Q: Which surface of the target, a thioesterase family protein from Chloroflexota, does this 64-residue minibinder cover?

The target is: MSHSVPAVLAEYPFHYRIEVRFRDLDALGHVNNAVYATYFESARIAYYQRLVGGSLDRLGIILAELTISYKAPAHFGDELLVGVRVSKIGGKSFTMDYAIARVGDGALIATGQSVLVAYDYAAGRSVPVSDEFRARVAEFQGER

The starting binder is: MDEEIEAVIAKVLSKFFGPDTKITLRFHPESDPDLVRFTVTVDDHTYEMVYFLDSGKILVRVES

This is the structural model for those sequences.
């Protein structure tokens, strides 16, 4: 690895690289506040697919809650890493935590949390979080 | 639909600037397919909101 992971992401087992695009910026040259939610979403999808596999049309989850805490602005040309972890697994839902750090200086850019509901789109209802998902999280995150 | 949720997120979050802001969006079940019902919490203040898919407008309920 030619880069070290920022220290603020040490507690996040999954890291997703974001390259800030010019179209991500607001008129002040900062990443638009709404775009951070998009960064979280991209990282969430990547991590979920890493855990359960399959195609994008088999997500089987819906967003029930999103929390974002803004810490510092990001700019064009910044290299960002999004750390993701599953912090809680309930009966029909689970929580993912996020942190975004800038690689160049290790600065914490934003943090977040989402509550996701396991969902059967064909039936139109929430379903229990599968035993397979629970096992895959424990395996990947090293939980005992 | 994920596109509907993303539109709400974009509309709400674009209104907030500044460091040290914490925003929570919570989406509620809604039987009307033309609406997304949700709450926004900003620094311990909670607002009930409805997003209209056809117009893109948000109504804010002023309540205790």

A: It covers an exposed strand and the helical surface beside it. The binder's first strand pairs, backbone to backbone, with target A64, L66, I68 and Y70, while its first helix lies near target A34 and E41. Every structure and outcome here is a computed prediction, not a measurement. Each step makes changes to the template, meaning the best design so far, and is judged against it.

Q: Can I order K22A/T24H without worrying about losing binding?

A: No, predicted binding drops sharply. In the template, binder K22 and T24 rest against target T67, with T24 also hydrogen bonding to it and touching target E65. The variant has no reliable bound structure. Losing those contacts may be why, but the changes can't be separated.

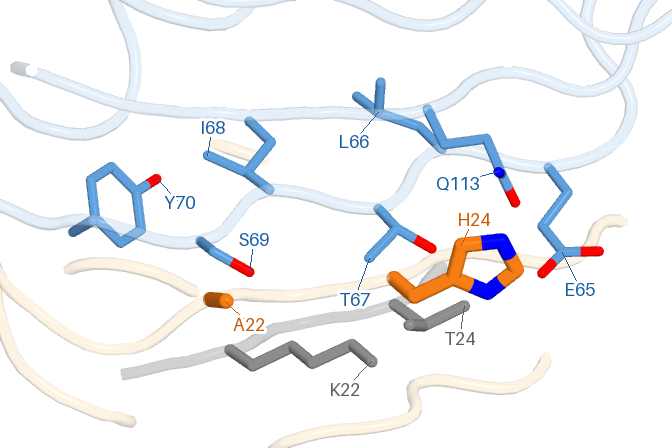
K22A/T24H overlaid on the template's pose near target E65 and T67, with old side chains gray, new ones orange and target residues blue. The close-ups each come from a single predicted structure, whose polar contacts are dashed; the description keeps to bonds found in a majority of the models.

Q: True or false: P19T would boost affinity for the target.

A: True, predicted affinity goes up, and P19T enters the template. The binder's loop proline only grazes target Y70 and K71, whereas threonine settles against target K71 and A72. Binder G18 also gains a backbone hydrogen bond to target N33, perhaps because the loop sits differently.

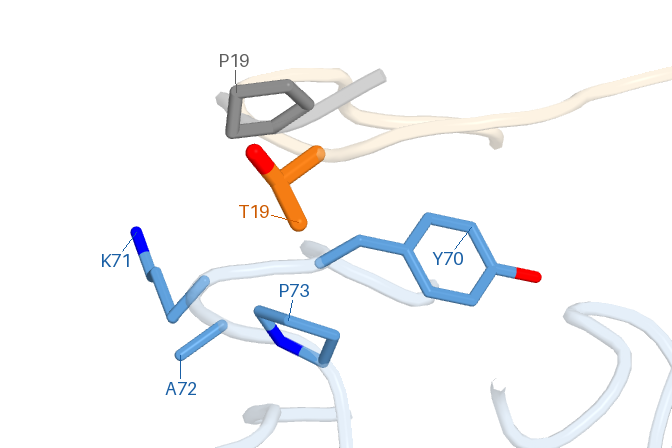
P19T beside target Y70, K71 and A72.

Q: How does L13A/F16Y affect affinity?

A: Modelled affinity decreases greatly. Binder L13 leans on target A34, but alanine merely brushes target N33. The backbone hydrogen bonds from binder positions 16 and 18 to target N33 vanish, and the helix contacts rearrange, suggesting that the helix slips from its seat.

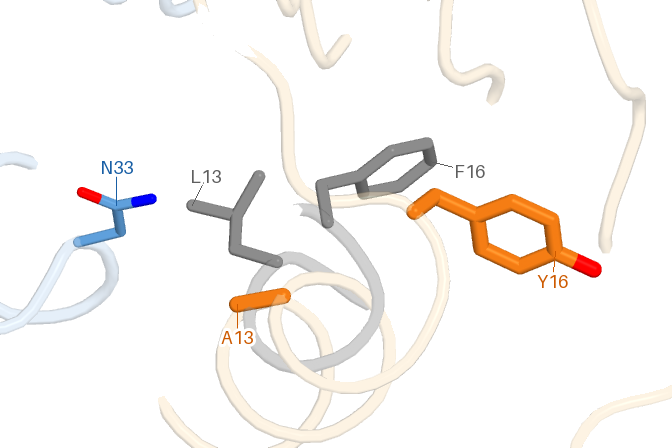
L13A/F16Y near target N33, with the old binder overlaid on the new pose.

Q: Can I make I5R/F16Y without losing binding?

A: Yes, binding is expected to hold steady, and the template stays. Binder I5 hardly reaches target L63, while arginine hydrogen bonds to its backbone and touches target I62. Binder E6 gains a salt bridge with target R44. Binder Y16 keeps the backbone bond to target N33, making L13A the likelier culprit in the previous step.

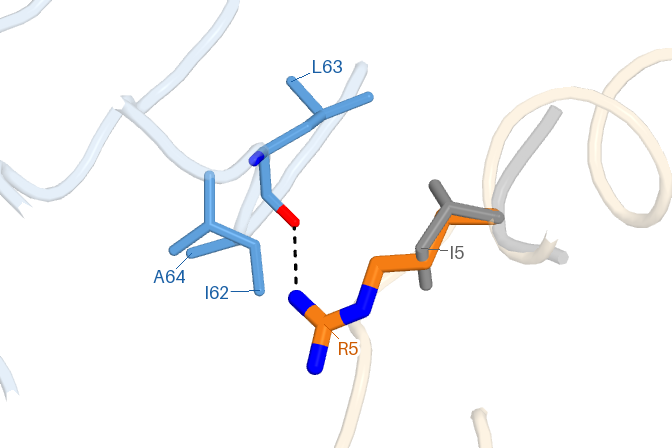
I5R beside target I62, L63 and A64.

Q: True or false: D2T/L25P/F27Y would raise affinity.

A: False; computed affinity falls steeply, with no dependable placement for the binder. In the template, binder D2 makes little contact, but L25 and F27 pair with the backbone of target L66 and A64. Proline lacks the amide hydrogen used in strand pairing, so L25P is a plausible, though unisolated, cause.

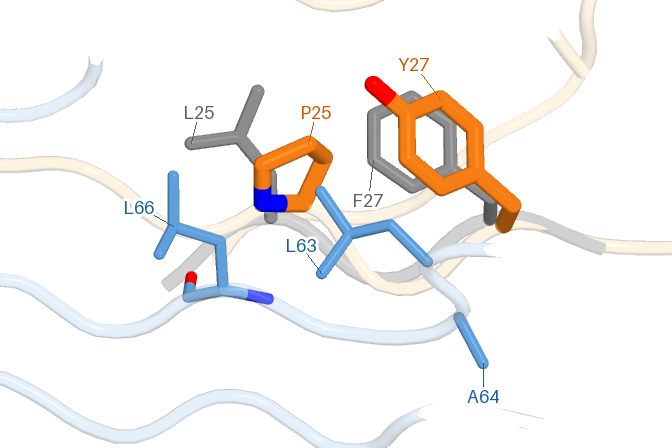
L25P/F27Y overlaid on the template's pose near target L63, A64 and L66.

Q: What does T19I do to affinity?

A: Predicted affinity decreases. Isoleucine still meets target K71 and A72, but binder G18 loses its bond to target N33, and binder T24 loses packing against target T67. Both side chains are beta-branched, so threonine's smaller size or hydroxyl may help position the loop.

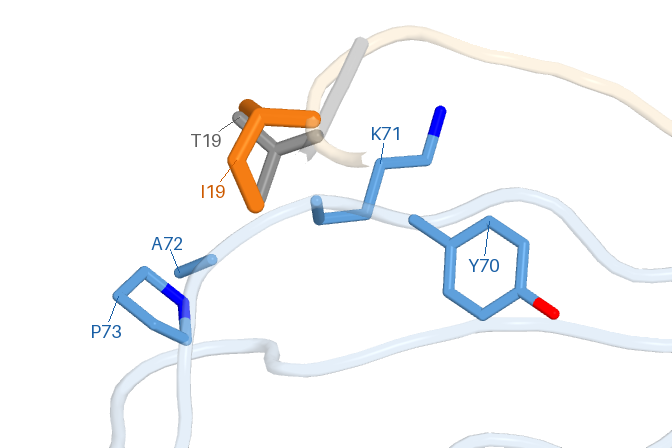
T19I beside target K71, A72 and P73.

Q: Can I order F27L and expect to keep binding?

A: No, binding is predicted to drop a long way. Leucine preserves the strand's backbone pairing with target A64 and nestles against target L63 and A64. These contacts don't explain the loss.

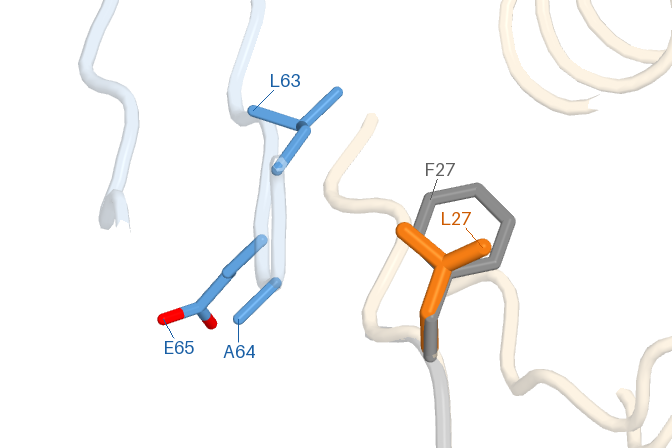
F27L beside target L63, A64 and E65.

Q: True or false: E6R/L25I would strengthen binding.

A: False; modelled binding is far weaker, and no convincing complex emerges. In the template, binder E6 sits near the like charge of target E41, and binder L25 pairs with target L66. Arginine should relieve that repulsion and isoleucine usually suits strands, so the cause is unclear.

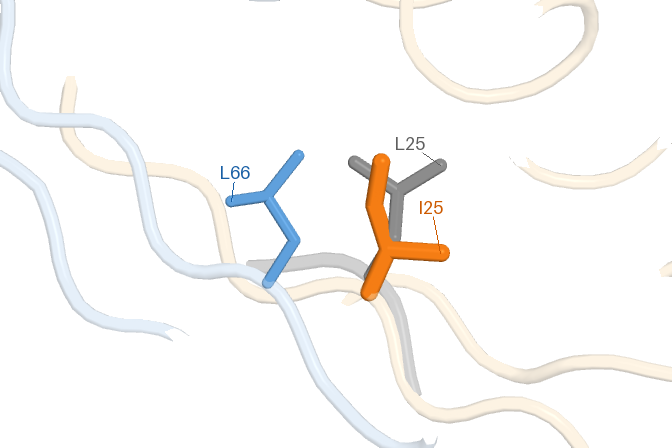
L25I beside target L66.

Q: Evaluate the effect of D2N/I5R on affinity.

A: Predicted affinity increases, and both changes join the template. Binder D2 only skims the surface, whereas asparagine hydrogen bonds to target Y121 and the backbone of target I61 and L63. Its amide can donate hydrogen bonds, which a charged aspartate cannot. Binder R5 again bonds to target L63, and binder M1 now touches target I62. Since I5R/F16Y is neutral, D2N may matter more, though it never appears alone.

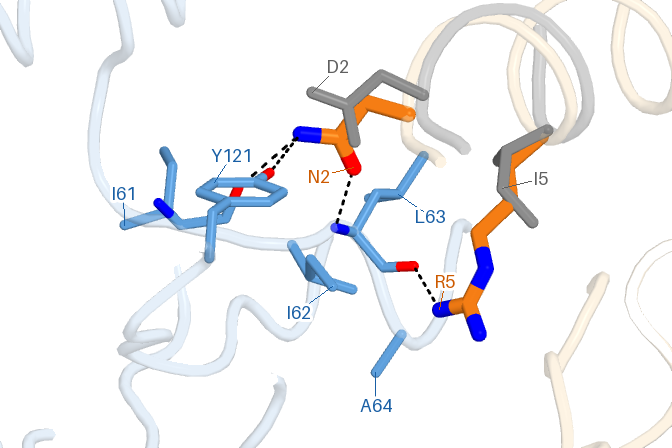
D2N/I5R beside target I61, I62, L63 and Y121.

Q: Can I introduce A10E/T21L/L25I without sacrificing binding?

A: Yes, binding is expected to improve, and this becomes the template. Binder positions 21 and 25 keep their backbone pairing with target Y70 and L66, while position 10 still scarcely meets target A34. No new contact accounts for the gain, but L25I is evidently acceptable in this company.

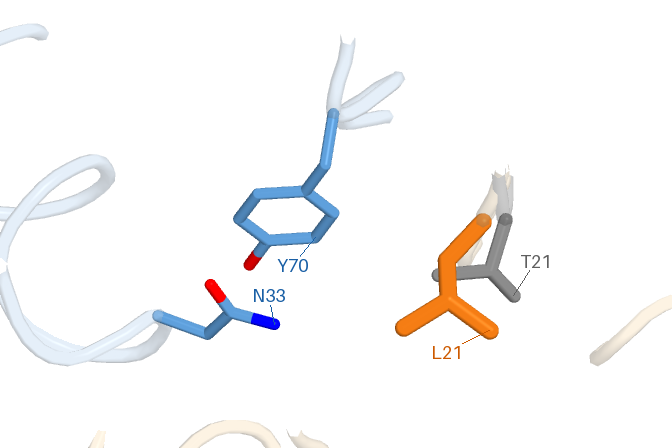
T21L beside target N33 and Y70.

Q: True or false: M1Q/N2M would boost affinity.

A: False; computed affinity stays about level, so the template stands. Binder position 1 shifts from target I62 to Y121. At position 2, methionine gives up asparagine's hydrogen bonds and lies against target I62 and L63. Added packing, including binder I23 against target Y70, may compensate.

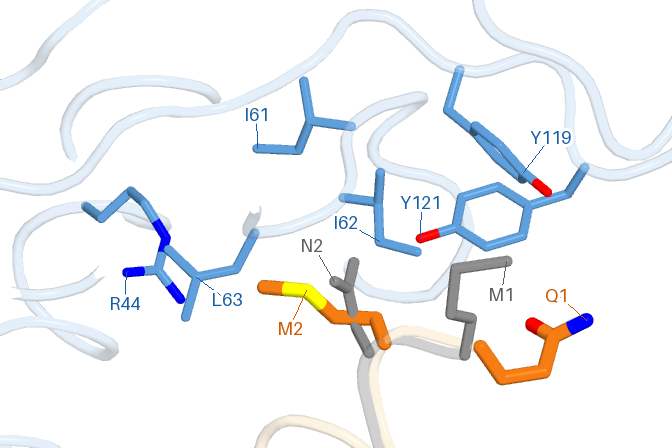
M1Q/N2M beside target I62, L63 and Y121.

Q: What is the effect of I23Y?

A: Predicted affinity decreases severely, and the binder can't be placed with confidence. Binder I23 sits in the paired strand, bonded to the backbone of target I68. A bulky tyrosine may not fit there without disturbing the pairing.

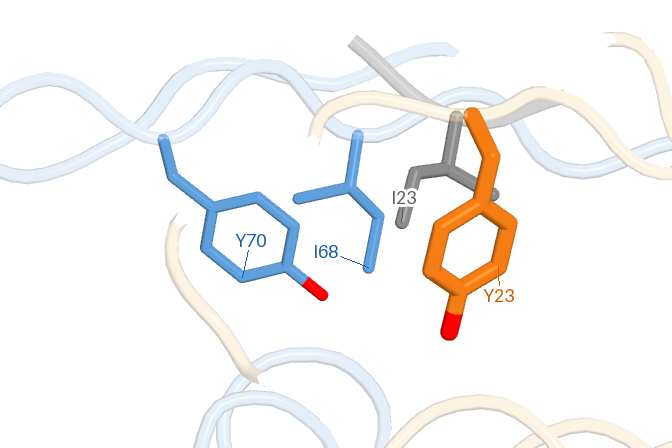
I23Y overlaid on the template's pose near target I68 and Y70.

Q: Can I order E10R/I23V without risking binding?

A: No, modelled binding drops heavily, leaving no trustworthy pose. The changes reverse a helix charge near target A34 and shorten the strand residue paired with target I68. Binder position 23 may need isoleucine's exact shape, but the charge reversal could also be responsible.

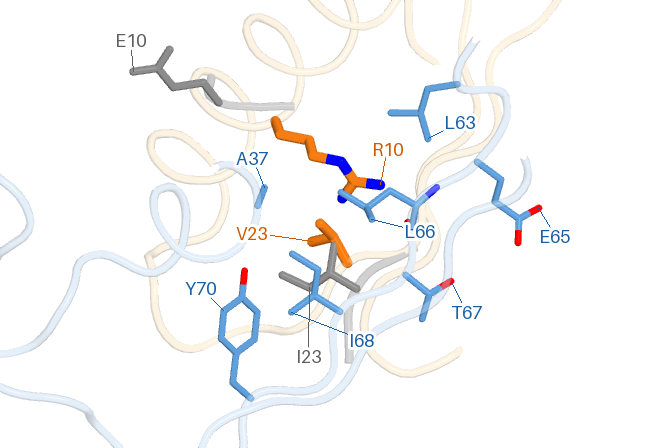
E10R/I23V overlaid on the template's pose near target A37, I68 and Y70.

Q: True or false: M1I/T19W would improve affinity.

A: False; predicted affinity is roughly unchanged, and neither change is kept. Binder I1 adds target Y119 to the contact with I62. Binder W19 retains target K71 and A72 and spreads over H30, Y70 and P73. The loop has room for a large ring, but broader contact brings no evident benefit.

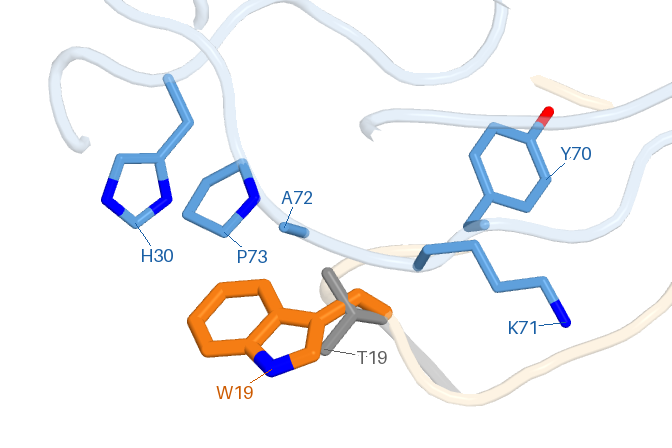
T19W beside target H30, Y70, K71, A72 and P73.

Q: Evaluate the effect of E10Y/S14L/I23M.

A: Computed affinity decreases greatly, with no credible bound arrangement. Binder E10 and S14 lie at the fringe of target A34, and I23 pairs with target I68. Larger helix residues might crowd the surface, or flexible methionine might support the strand less well than isoleucine.

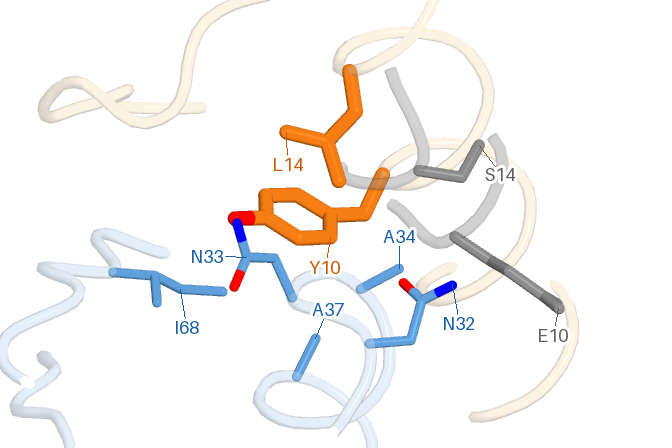
E10Y/S14L near target N32, N33, A34 and A37.

Q: Can I make E6R/F17P without weakening binding?

A: Yes, predicted binding improves, and the template takes both changes. Binder E6 forms a salt bridge with target R44 but sits against the negative target E41. Arginine bridges to E41 instead, plausibly turning repulsion into attraction. Binder position 17 still only grazes target N33, while binder L21 and I23 gain packing against target Y70. Neither change is isolated, and the poor showing of E6R/L25I suggests that the surrounding sequence matters.

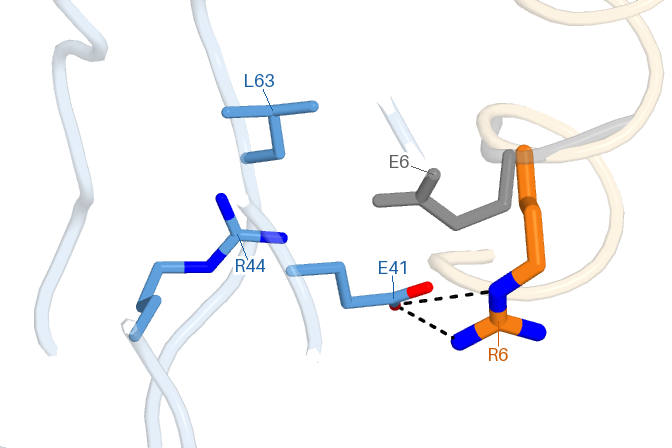
E6R beside target E41, R44 and L63.

Q: True or false: D20G/T39I/S55D would increase affinity.

A: False; modelled affinity stays about level, and the template is retained. Glycine preserves binder position 20's bond with target Y70, which uses only backbone atoms. Binder positions 39 and 55 have no lasting target contact before or after. Binder N2 loses its bond to target L63 at no apparent overall cost.

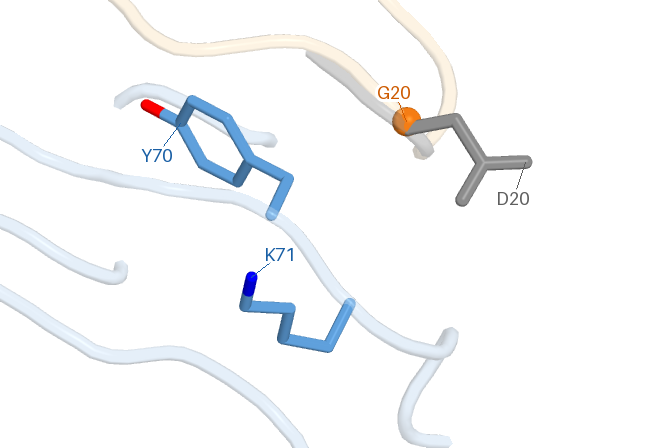
D20G beside target Y70 and K71.

Q: How does Y47F affect affinity?

A: It has no discernible effect on predicted affinity and isn't adopted. Neither ring, on the binder's third strand, consistently reaches the target, so the hydroxyl seems dispensable. Elsewhere, binder F27 loses its packing against target L63.

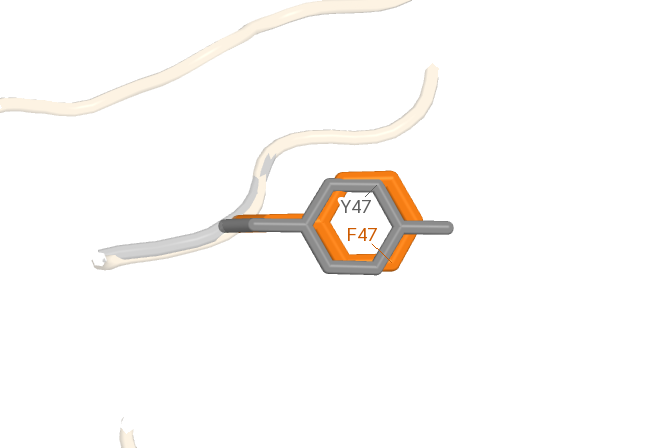
Y47F, with no target residue close enough to draw.

Q: Can I order M1F/L13M/I23Y without worrying about binding?

A: No, binding is expected to fall sharply. Binder F1 adds contact with target Y119, binder M13 reaches target I68 as well as A34, and binder Y23 keeps isoleucine's partners. However, binder T19 leaves target K71 and A72, and binder D20 unpairs from target Y70. Tyrosine may pry that end of the strand away, consistent with the result for I23Y alone.

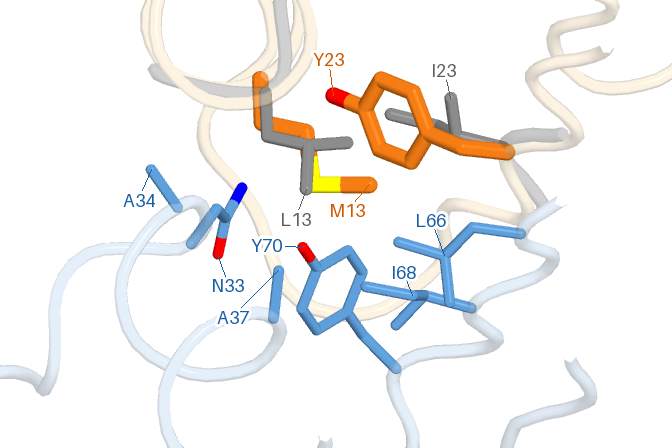
L13M/I23Y beside target A34, I68 and Y70.

Q: Which design comes out best overall?

A: It is the one carrying D2N/I5R/E6R/A10E/F17P/P19T/T21L/L25I: MNEERRAVIEKVLSKFPGTDLKITIRFHPESDPDLVRFTVTVDDHTYEMVYFLDSGKILVRVES

Its predicted binding is far better than the starting binder's, and its interface is modelled with confidence.

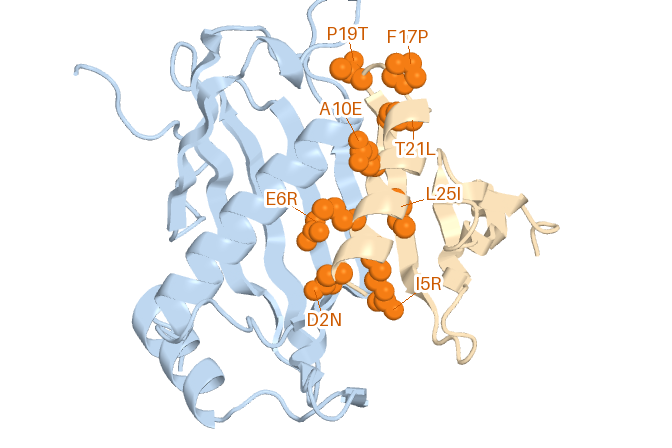
The whole final complex, with the target pale blue, the binder pale orange and side chains that differ from the start as orange spheres.

Q: What does this target want from a binder?

A: The predictions favor a strand, binder positions 20 to 27, paired with the backbone of target Y70, I68, L66 and A64. They prefer isoleucine at binder position 23 and phenylalanine at 27, and accommodate aliphatic residues at 21 and 25. Between these, binder K22 and T24 meet target T67, and binder R26 forms a salt bridge with target E65.

On the helix, the favored design puts hydrophobic I9 and L13 against target L66 and A34. Binder N2 and R5 offer hydrogen bonds to the target backbone around L63, though methionine at position 2 fares similarly alongside M1Q. Binder R6 complements target E41, depending on the rest of the sequence. In the loop, the predictions favor threonine at binder position 19 over proline or isoleucine, together with backbone bonds to target N33.

They argue against I23Y and F27L most directly. From combined changes, they also caution against other replacements of binder I23, proline within the paired strand, shrinking binder L13, and replacing binder K22 and T24 together.